# A nanobody against a bacterial C4-type zinc ribbon protein

Target, a C4-type zinc ribbon domain-containing protein: MSDNVRLLVQLQDLDIMIREISDPERAKELKTLGFEMTGLERLKTARINLAQSIETRWLVIYERLAKKHGRAVVPVEDKTCLGCFQGLPGSFYSEISAHQPVKICENCGRILYLLSR

Starting nanobody: QVQLQESGGGLVQAGGSLRLSCAASGSTLSTYYAGWYRQAPGKEREQVAGITSGGSTNYADSVKGRFTISRDNDTVYLQMNSLKPEDTAVYYCAAVRFSRVSSLPAGRYWGQGTQVTVSS

Modelled complex:
Amino acid sequence: MSDNVRLLVQLQDLDIMIREISDPERAKELKTLGFEMTGLERLKTARINLAQSIETRWLVIYERLAKKHGRAVVPVEDKTCLGCFQGLPGSFYSEISAHQPVKICENCGRILYLLSR
Amino acid sequence: QVQLQESGGGLVQAGGSLRLSCAASGSTLSTYYAGWYRQAPGKEREQVAGITSGGSTNYADSVKGRFTISRDNDTVYLQMNSLKPEDTAVYYCAAVRFSRVSSLPAGRYWGQGTQVTVSS
Repeated sequence: MSDNVRLLVQLQDLDIMIREISDPERAKELKTLGFEMTGLERLKTARINLAQSIETRWLVIYERLAKKHGRAVVPVEDKTCLGCFQGLPGSFYSEISAHQPVKICENCGRILYLLSR
Repeated sequence: QVQLQESGGGLVQAGGSLRLSCAASGSTLSTYYAGWYRQAPGKEREQVAGITSGGSTNYADSVKGRFTISRDNDTVYLQMNSLKPEDTAVYYCAAVRFSRVSSLPAGRYWGQGTQVTVSS
């Protein structure tokens, strides 16, 4: 796995949780579903710290995609980008698995990662 | 828990049309990313068309201009026009919902498939 992709997935996890907690109704729903919630300010601080360890070029791309799509980083599975359901050629999927670089879906522009089994 | 059921397949002459439907039971599809795949005998399953929860669509090159994916809350559709014998396959509906609290998928679902046969 590329460390850049792993960090971007972690950053997105924080951004998703921050977004869910920031809306009082959504936060209440999560509590009734049994989720334990970390405080909003602690999540924001963790986000700042994590972003500092990400290369600026990937952070800029991530921020633009997150604003545009809501989810900037999505998995590849069954030869498909799970962000837009565009099929990927088998060679593209094999290259992602073997090299684990930062790759972009040519259809939707999202950052792709391979699901850990 | 979501179960998907395809319908609308059948036998059609080349140049004809079919409309496939994929209905969900147990939940609506309004928050899911959804798509159609197909698998012909002896071939790998291939993506045909996809639609996001926001309504953005995409298509495999082999069906662009002939197939149209669309959706409502409960159902995803595939309008197939100008059908060719090469479109003969079992067509599968699939849906993905992401976790509300992480980057991981929360659910992935496949239908049983519906046969489409296009005769010369």

The site combined a helical face of the target, including D13, M17, E20 and L30, with strands and loops bearing R71, P75 and the stretch from E77 to G87. Residues are numbered sequentially along each chain, without an antibody numbering scheme. All structures and binding effects here were predicted, and none was measured.

Each round tested one substitution in the current lead, initially the starting nanobody. Substitutions were carried forward only where stated.

## CDR1 and the CDR3 loop

Round 1 changed A to V at position 34, a CDR1 residue that only grazed target F85. Relative to the current lead, this seemed to leave predicted complex formation unaffected. Valine remained just as peripheral, and binder Y37 lost its contact with F85.

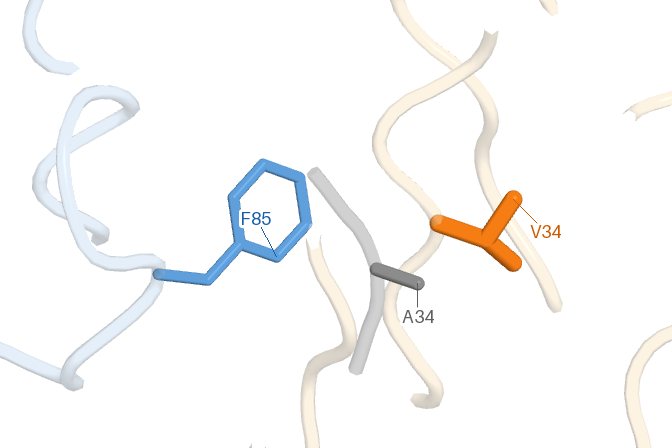
A to V at position 34 near target F85, with the old side chain gray, the new one orange and target residues blue. Only one of the repeated predictions is pictured each time, with dashes for its possible hydrogen bonds; only those that persist from model to model count as bonds in the text.

Round 2 changed R to G at position 100. This CDR3 arginine formed salt bridges with target E20 and E29 and lay against L30, despite the like charge of nearby R26. The predicted hold became far looser. No reliable pose emerged, probably because glycine removed the charge pairing and made the loop more flexible.

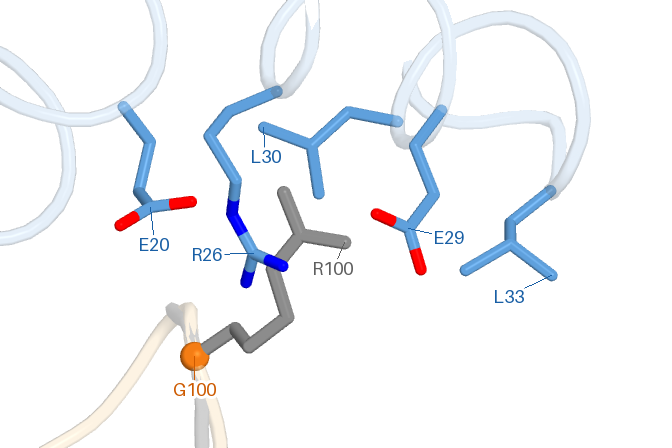
R to G at position 100, with target E20, R26, E29 and L30.

Round 3 changed V to Y at position 96, where the CDR3 valine rested against target F85. With tyrosine, the modelled hold tightened, and this became the current lead. Y96 reached target L82, while binder T52 and F98 gained contacts with target C84 and V74. The larger ring plausibly covered more hydrophobic surface, outweighing the packing that binder Q47 lost against target F85 and Q86.

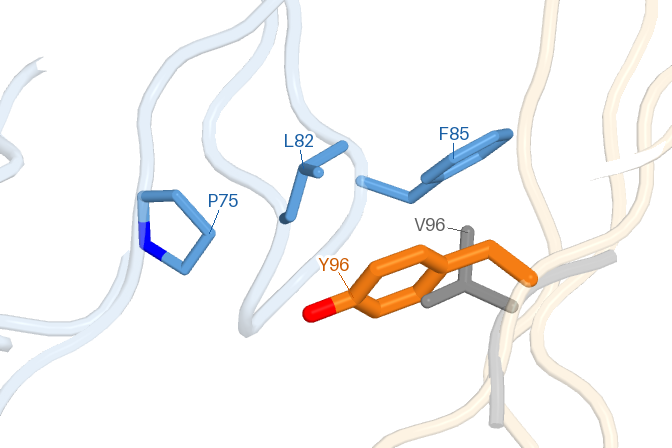
V to Y at position 96, with target P75, L82 and F85.

Round 4 changed R to Y at position 108, a CDR3 arginine that lay against target E77 in a salt bridge. The predicted outcome was a large loss. The complex could not be placed with confidence, suggesting that a neutral ring could not replace the positive charge.

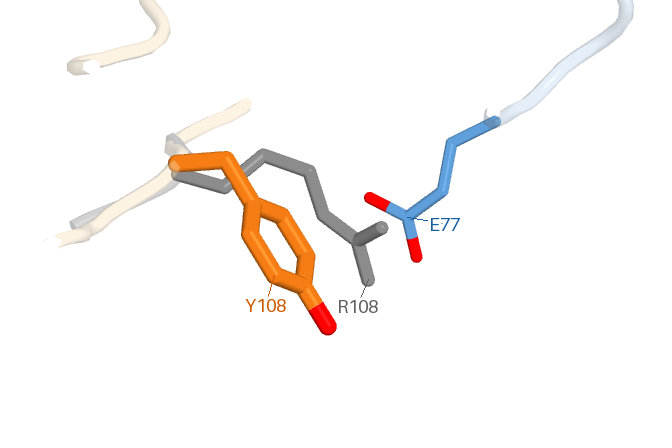
R to Y at position 108, overlaid on the earlier pose beside target E77.

Round 5 changed P to I at position 105, where the CDR3 proline touched target L115. This seemed to favor complex formation in the model, and the variant became the current lead, retaining Y96. Isoleucine sat against target P75 and L82 instead. Its branched side chain probably suited the hydrophobic patch that Y96 also used.

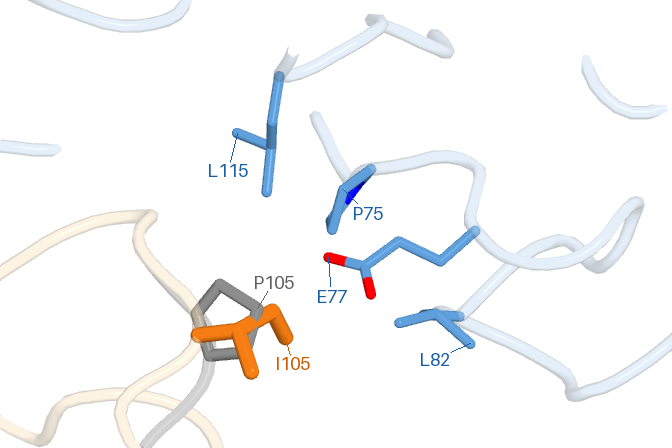
P to I at position 105, with target P75, E77, L82 and L115.

## CDR1 beside target F85

Round 6 changed G to A at position 35, where the glycine made only marginal contact with target F85. The predicted hold was looser. Alanine did press against F85, but binder Y37 lost that residue and binder Y33 lost target G83. Even a methyl group may have displaced its neighbors.

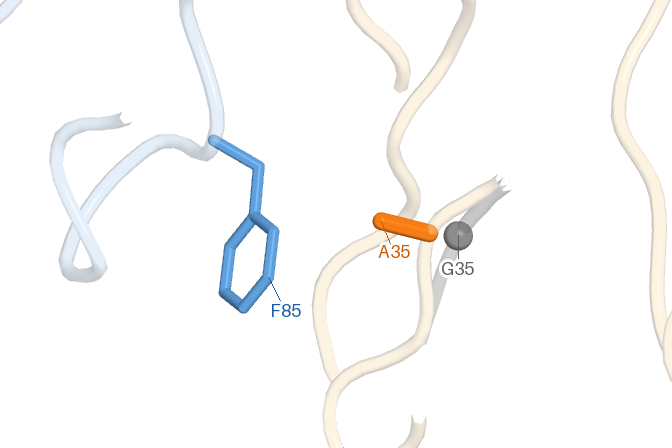
G to A at position 35, beside target F85.

Round 7 changed Y to N at position 33, removing a ring that contacted target L82, G83 and F85. The computed hold was essentially unchanged. Asparagine found no consistent partner, and binder F98 lost target L82. However, binder Y96 and R100 gained hydrogen bonds to the backbone of target L82 and R26, and binder R108 paired with target D78, which may have compensated.

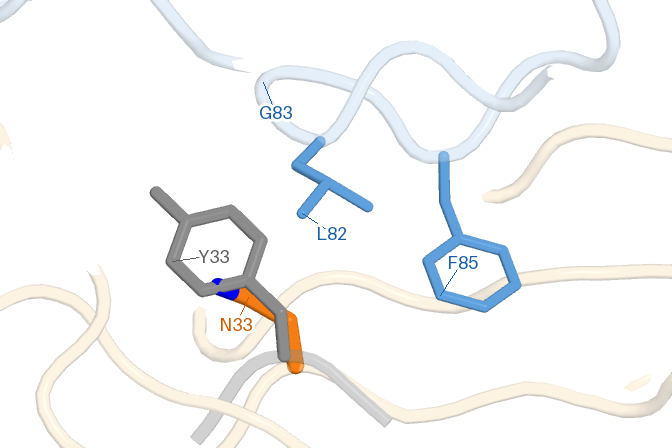
Y to N at position 33, with target L82, G83 and F85.

## Contacts around target R71, E77 and F85

Round 8 changed S to G at position 99, whose backbone hydrogen-bonded to target R71. The predicted outcome was a large loss, with no dependable pose. Glycine can make the same backbone bond, so the contact alone did not explain this. Extra flexibility may have unsettled CDR3.

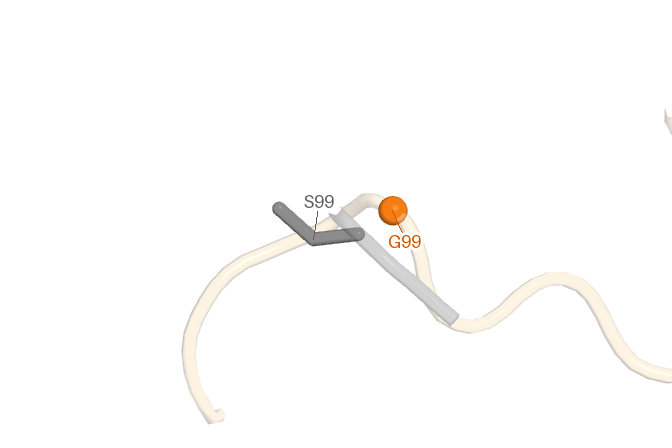
S to G at position 99, overlaid on the earlier pose, with no target residue close enough to draw.

Round 9 changed G to E at position 50, a CDR2 glycine that just brushed target F85. This seemed to strongly disfavor predicted complex formation. No convincing arrangement was found, and a long, charged side chain probably fitted poorly so near the phenyl ring.

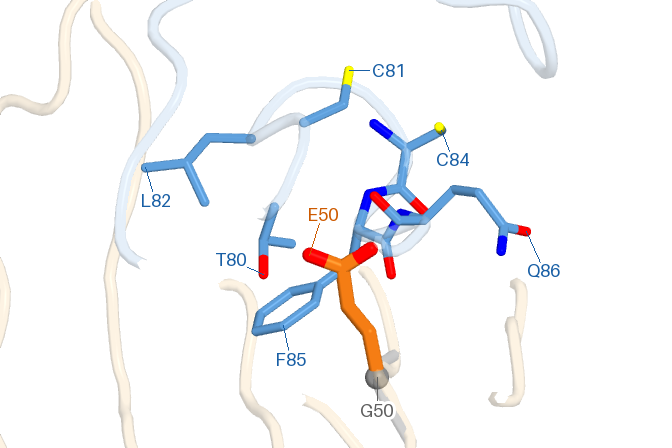
G to E at position 50, overlaid on the earlier pose near target L82, C84, F85 and Q86.

Round 10 again changed R to Y at position 108, now with I105 present and the arginine still paired with target E77. The expected hold was far looser. The pose was once more uncertain, reinforcing the inference that the charge mattered.

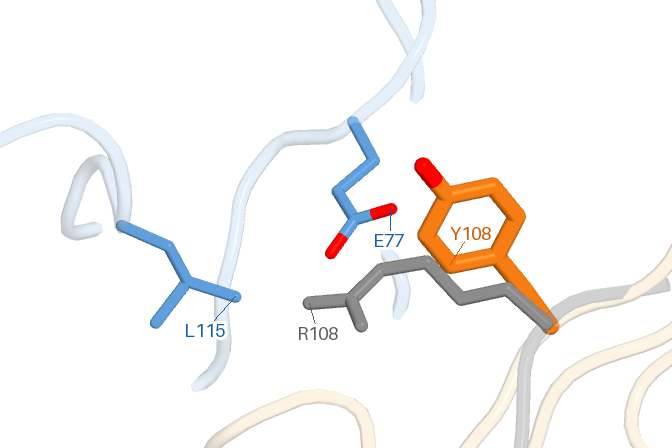
R to Y at position 108, overlaid on the earlier pose with target E77 and L115.

Round 11 changed N to L at position 58. This CDR2 asparagine hydrogen-bonded to the backbone of target C84 and touched Q86. With leucine, the predicted hold loosened sharply. Leucine met target F85, but binder Y33, Y37 and Q47 lost packing against target G83, F85 and G87, respectively. The amide's hydrogen bond had probably helped align this whole edge.

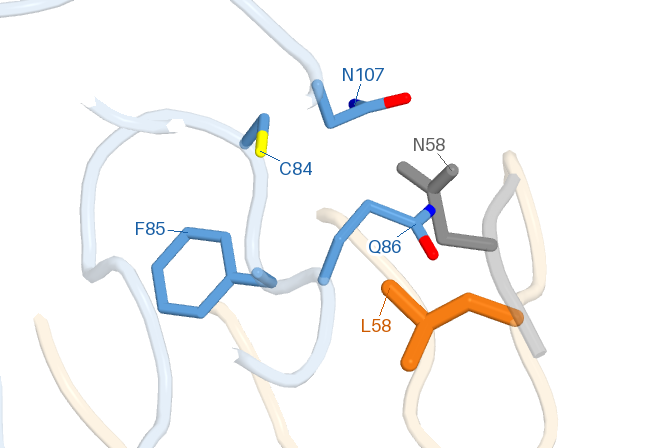
N to L at position 58, with target C84, F85, Q86 and N107.

Round 12 changed G to F at position 35, returning to the glycine at the fringe of target F85. The computed outcome was a large loss, and no trustworthy pose resulted. Together with the milder loss for alanine, this suggested that there was little room for any side chain.

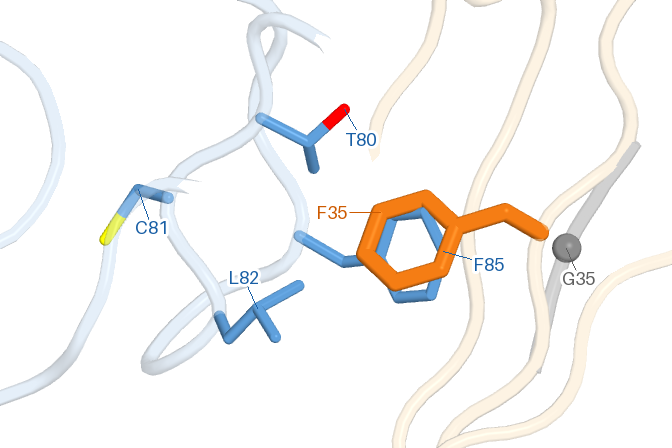
G to F at position 35, overlaid on the earlier pose with target T80, C81, L82 and F85.

## The CDR3 serines and CDR2

Round 13 changed S to A at position 102, whose backbone hydrogen-bonded to target R71. This seemed to strongly disfavor complex formation in the model. Alanine kept that bond, and binder N58 even gained contact with target F85, so the contacts did not explain the result. The serine hydroxyl may have helped shape the loop.

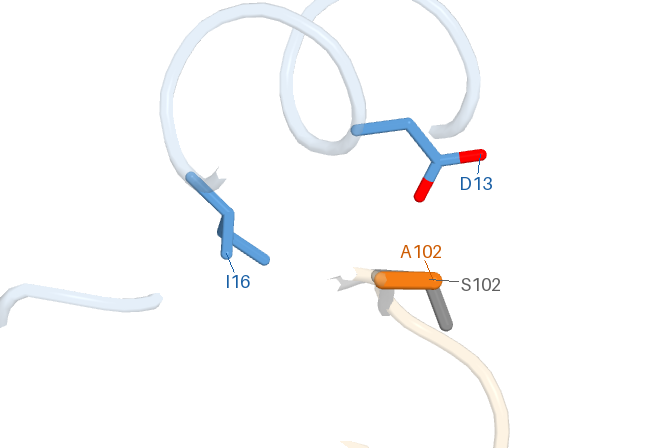
S to A at position 102, with target D13 and I16.

Round 14 changed S to W at position 102, the same serine linked through its backbone to target R71. The predicted hold was far looser, with no well-defined pose. Tryptophan also lacked the hydroxyl, and its bulk may have crowded the target's helix.

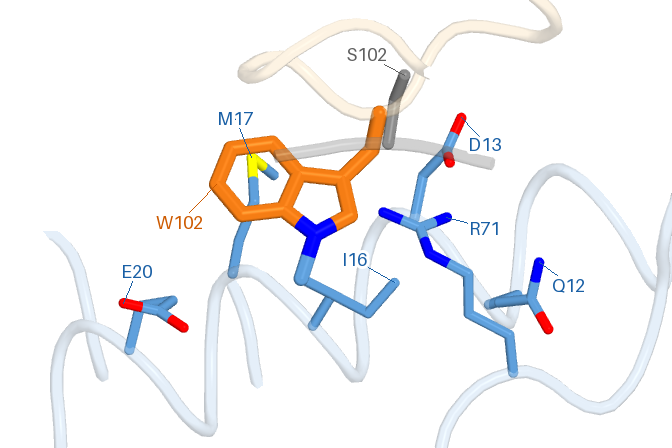
S to W at position 102, with target D13, I16, M17, E20 and R71.

Round 15 changed I to E at position 51, a CDR2 residue scarcely in contact with target F85. With glutamate, the modelled hold tightened, and this became the current lead, retaining Y96 and I105. E51 stayed peripheral, while binder Y96 gained a hydrogen bond to the backbone of target L82 and binder Y33 lost target G83. Any benefit was probably indirect, since the glutamate made no new contact itself.

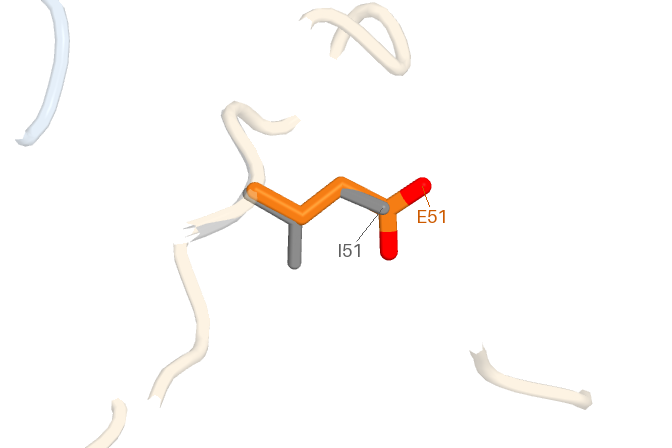
I to E at position 51, with no target residue close enough to draw.

Round 16 changed S to E at position 102, again at the backbone link to target R71. The predicted outcome was a large loss, and the pose was unresolved. Nearby target D13 may have repelled glutamate, but the losses with alanine and tryptophan pointed to a more general need for a small, hydroxyl-bearing residue.

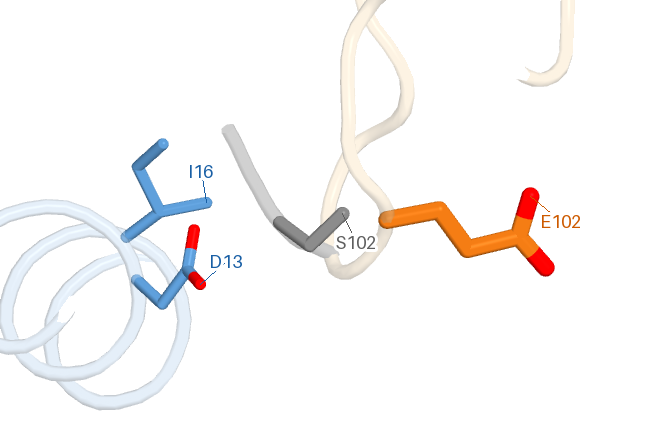
S to E at position 102, with target D13 and I16.

Round 17 changed S to Q at position 103. This serine hydrogen-bonded to target Q12 and D13, and through its backbone to D13 and Y113. Glutamine seemed to strongly disfavor predicted complex formation. No credible pose emerged; although polar, it was probably too long for this compact network.

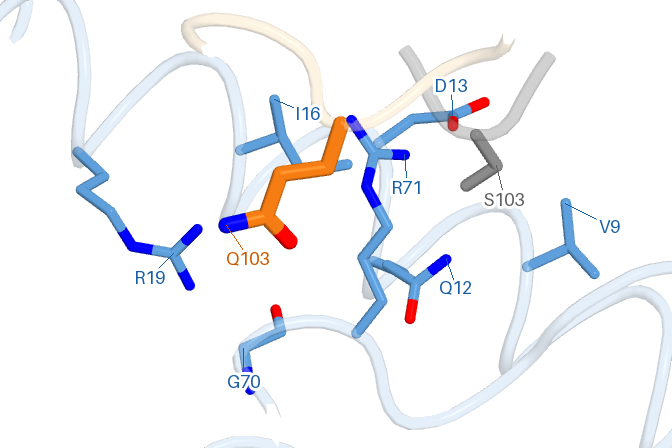
S to Q at position 103, overlaid on the earlier pose with target V9, Q12, D13 and I16.

## The whole interface

The best design combined V to Y at position 96, P to I at position 105 and I to E at position 51. It was predicted to bind far better than the starting nanobody, with a confidently modelled interface.

Final nanobody: QVQLQESGGGLVQAGGSLRLSCAASGSTLSTYYAGWYRQAPGKEREQVAGETSGGSTNYADSVKGRFTISRDNDTVYLQMNSLKPEDTAVYYCAAYRFSRVSSLIAGRYWGQGTQVTVSS

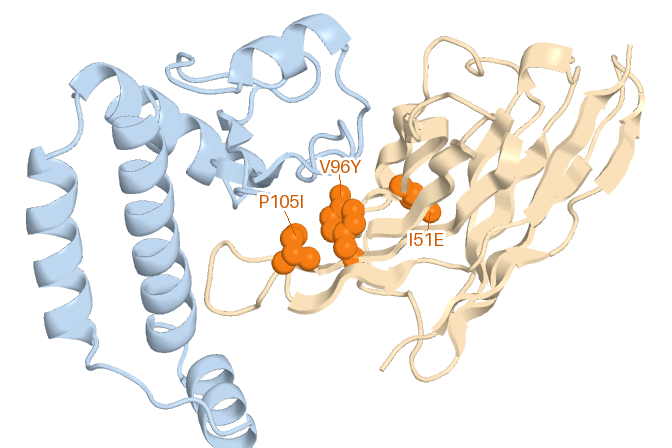
The final complex, with the target pale blue, the binder pale orange and side chains that differ from the start as orange spheres.

The predictions favored a CDR3 with positive charge at binder R100, facing target E20 and E29, and at binder R108, facing target E77 and D78. Between these, they favored serines at binder positions 99, 102 and 103, where the loop hydrogen-bonded to target R71, Q12, D13 and Y113. Substantial hydrophobic side chains suited the patch around target P75 and L82, as supplied by binder Y96, I105 and the untested F98. Binder V101, also untested, covered target M17, L30 and F35.

Around target C84 and F85, the predictions favored a hydrogen-bonding amide at binder position 58 and glycines at 35 and 50. Binder positions 33 and 34 tolerated the substitutions tried, and glutamate was favored at 51 for unclear reasons. The changes to avoid, on these predictions, were removing either CDR3 arginine, replacing those serines, making position 58 hydrophobic, or adding bulk at the glycines beside target F85.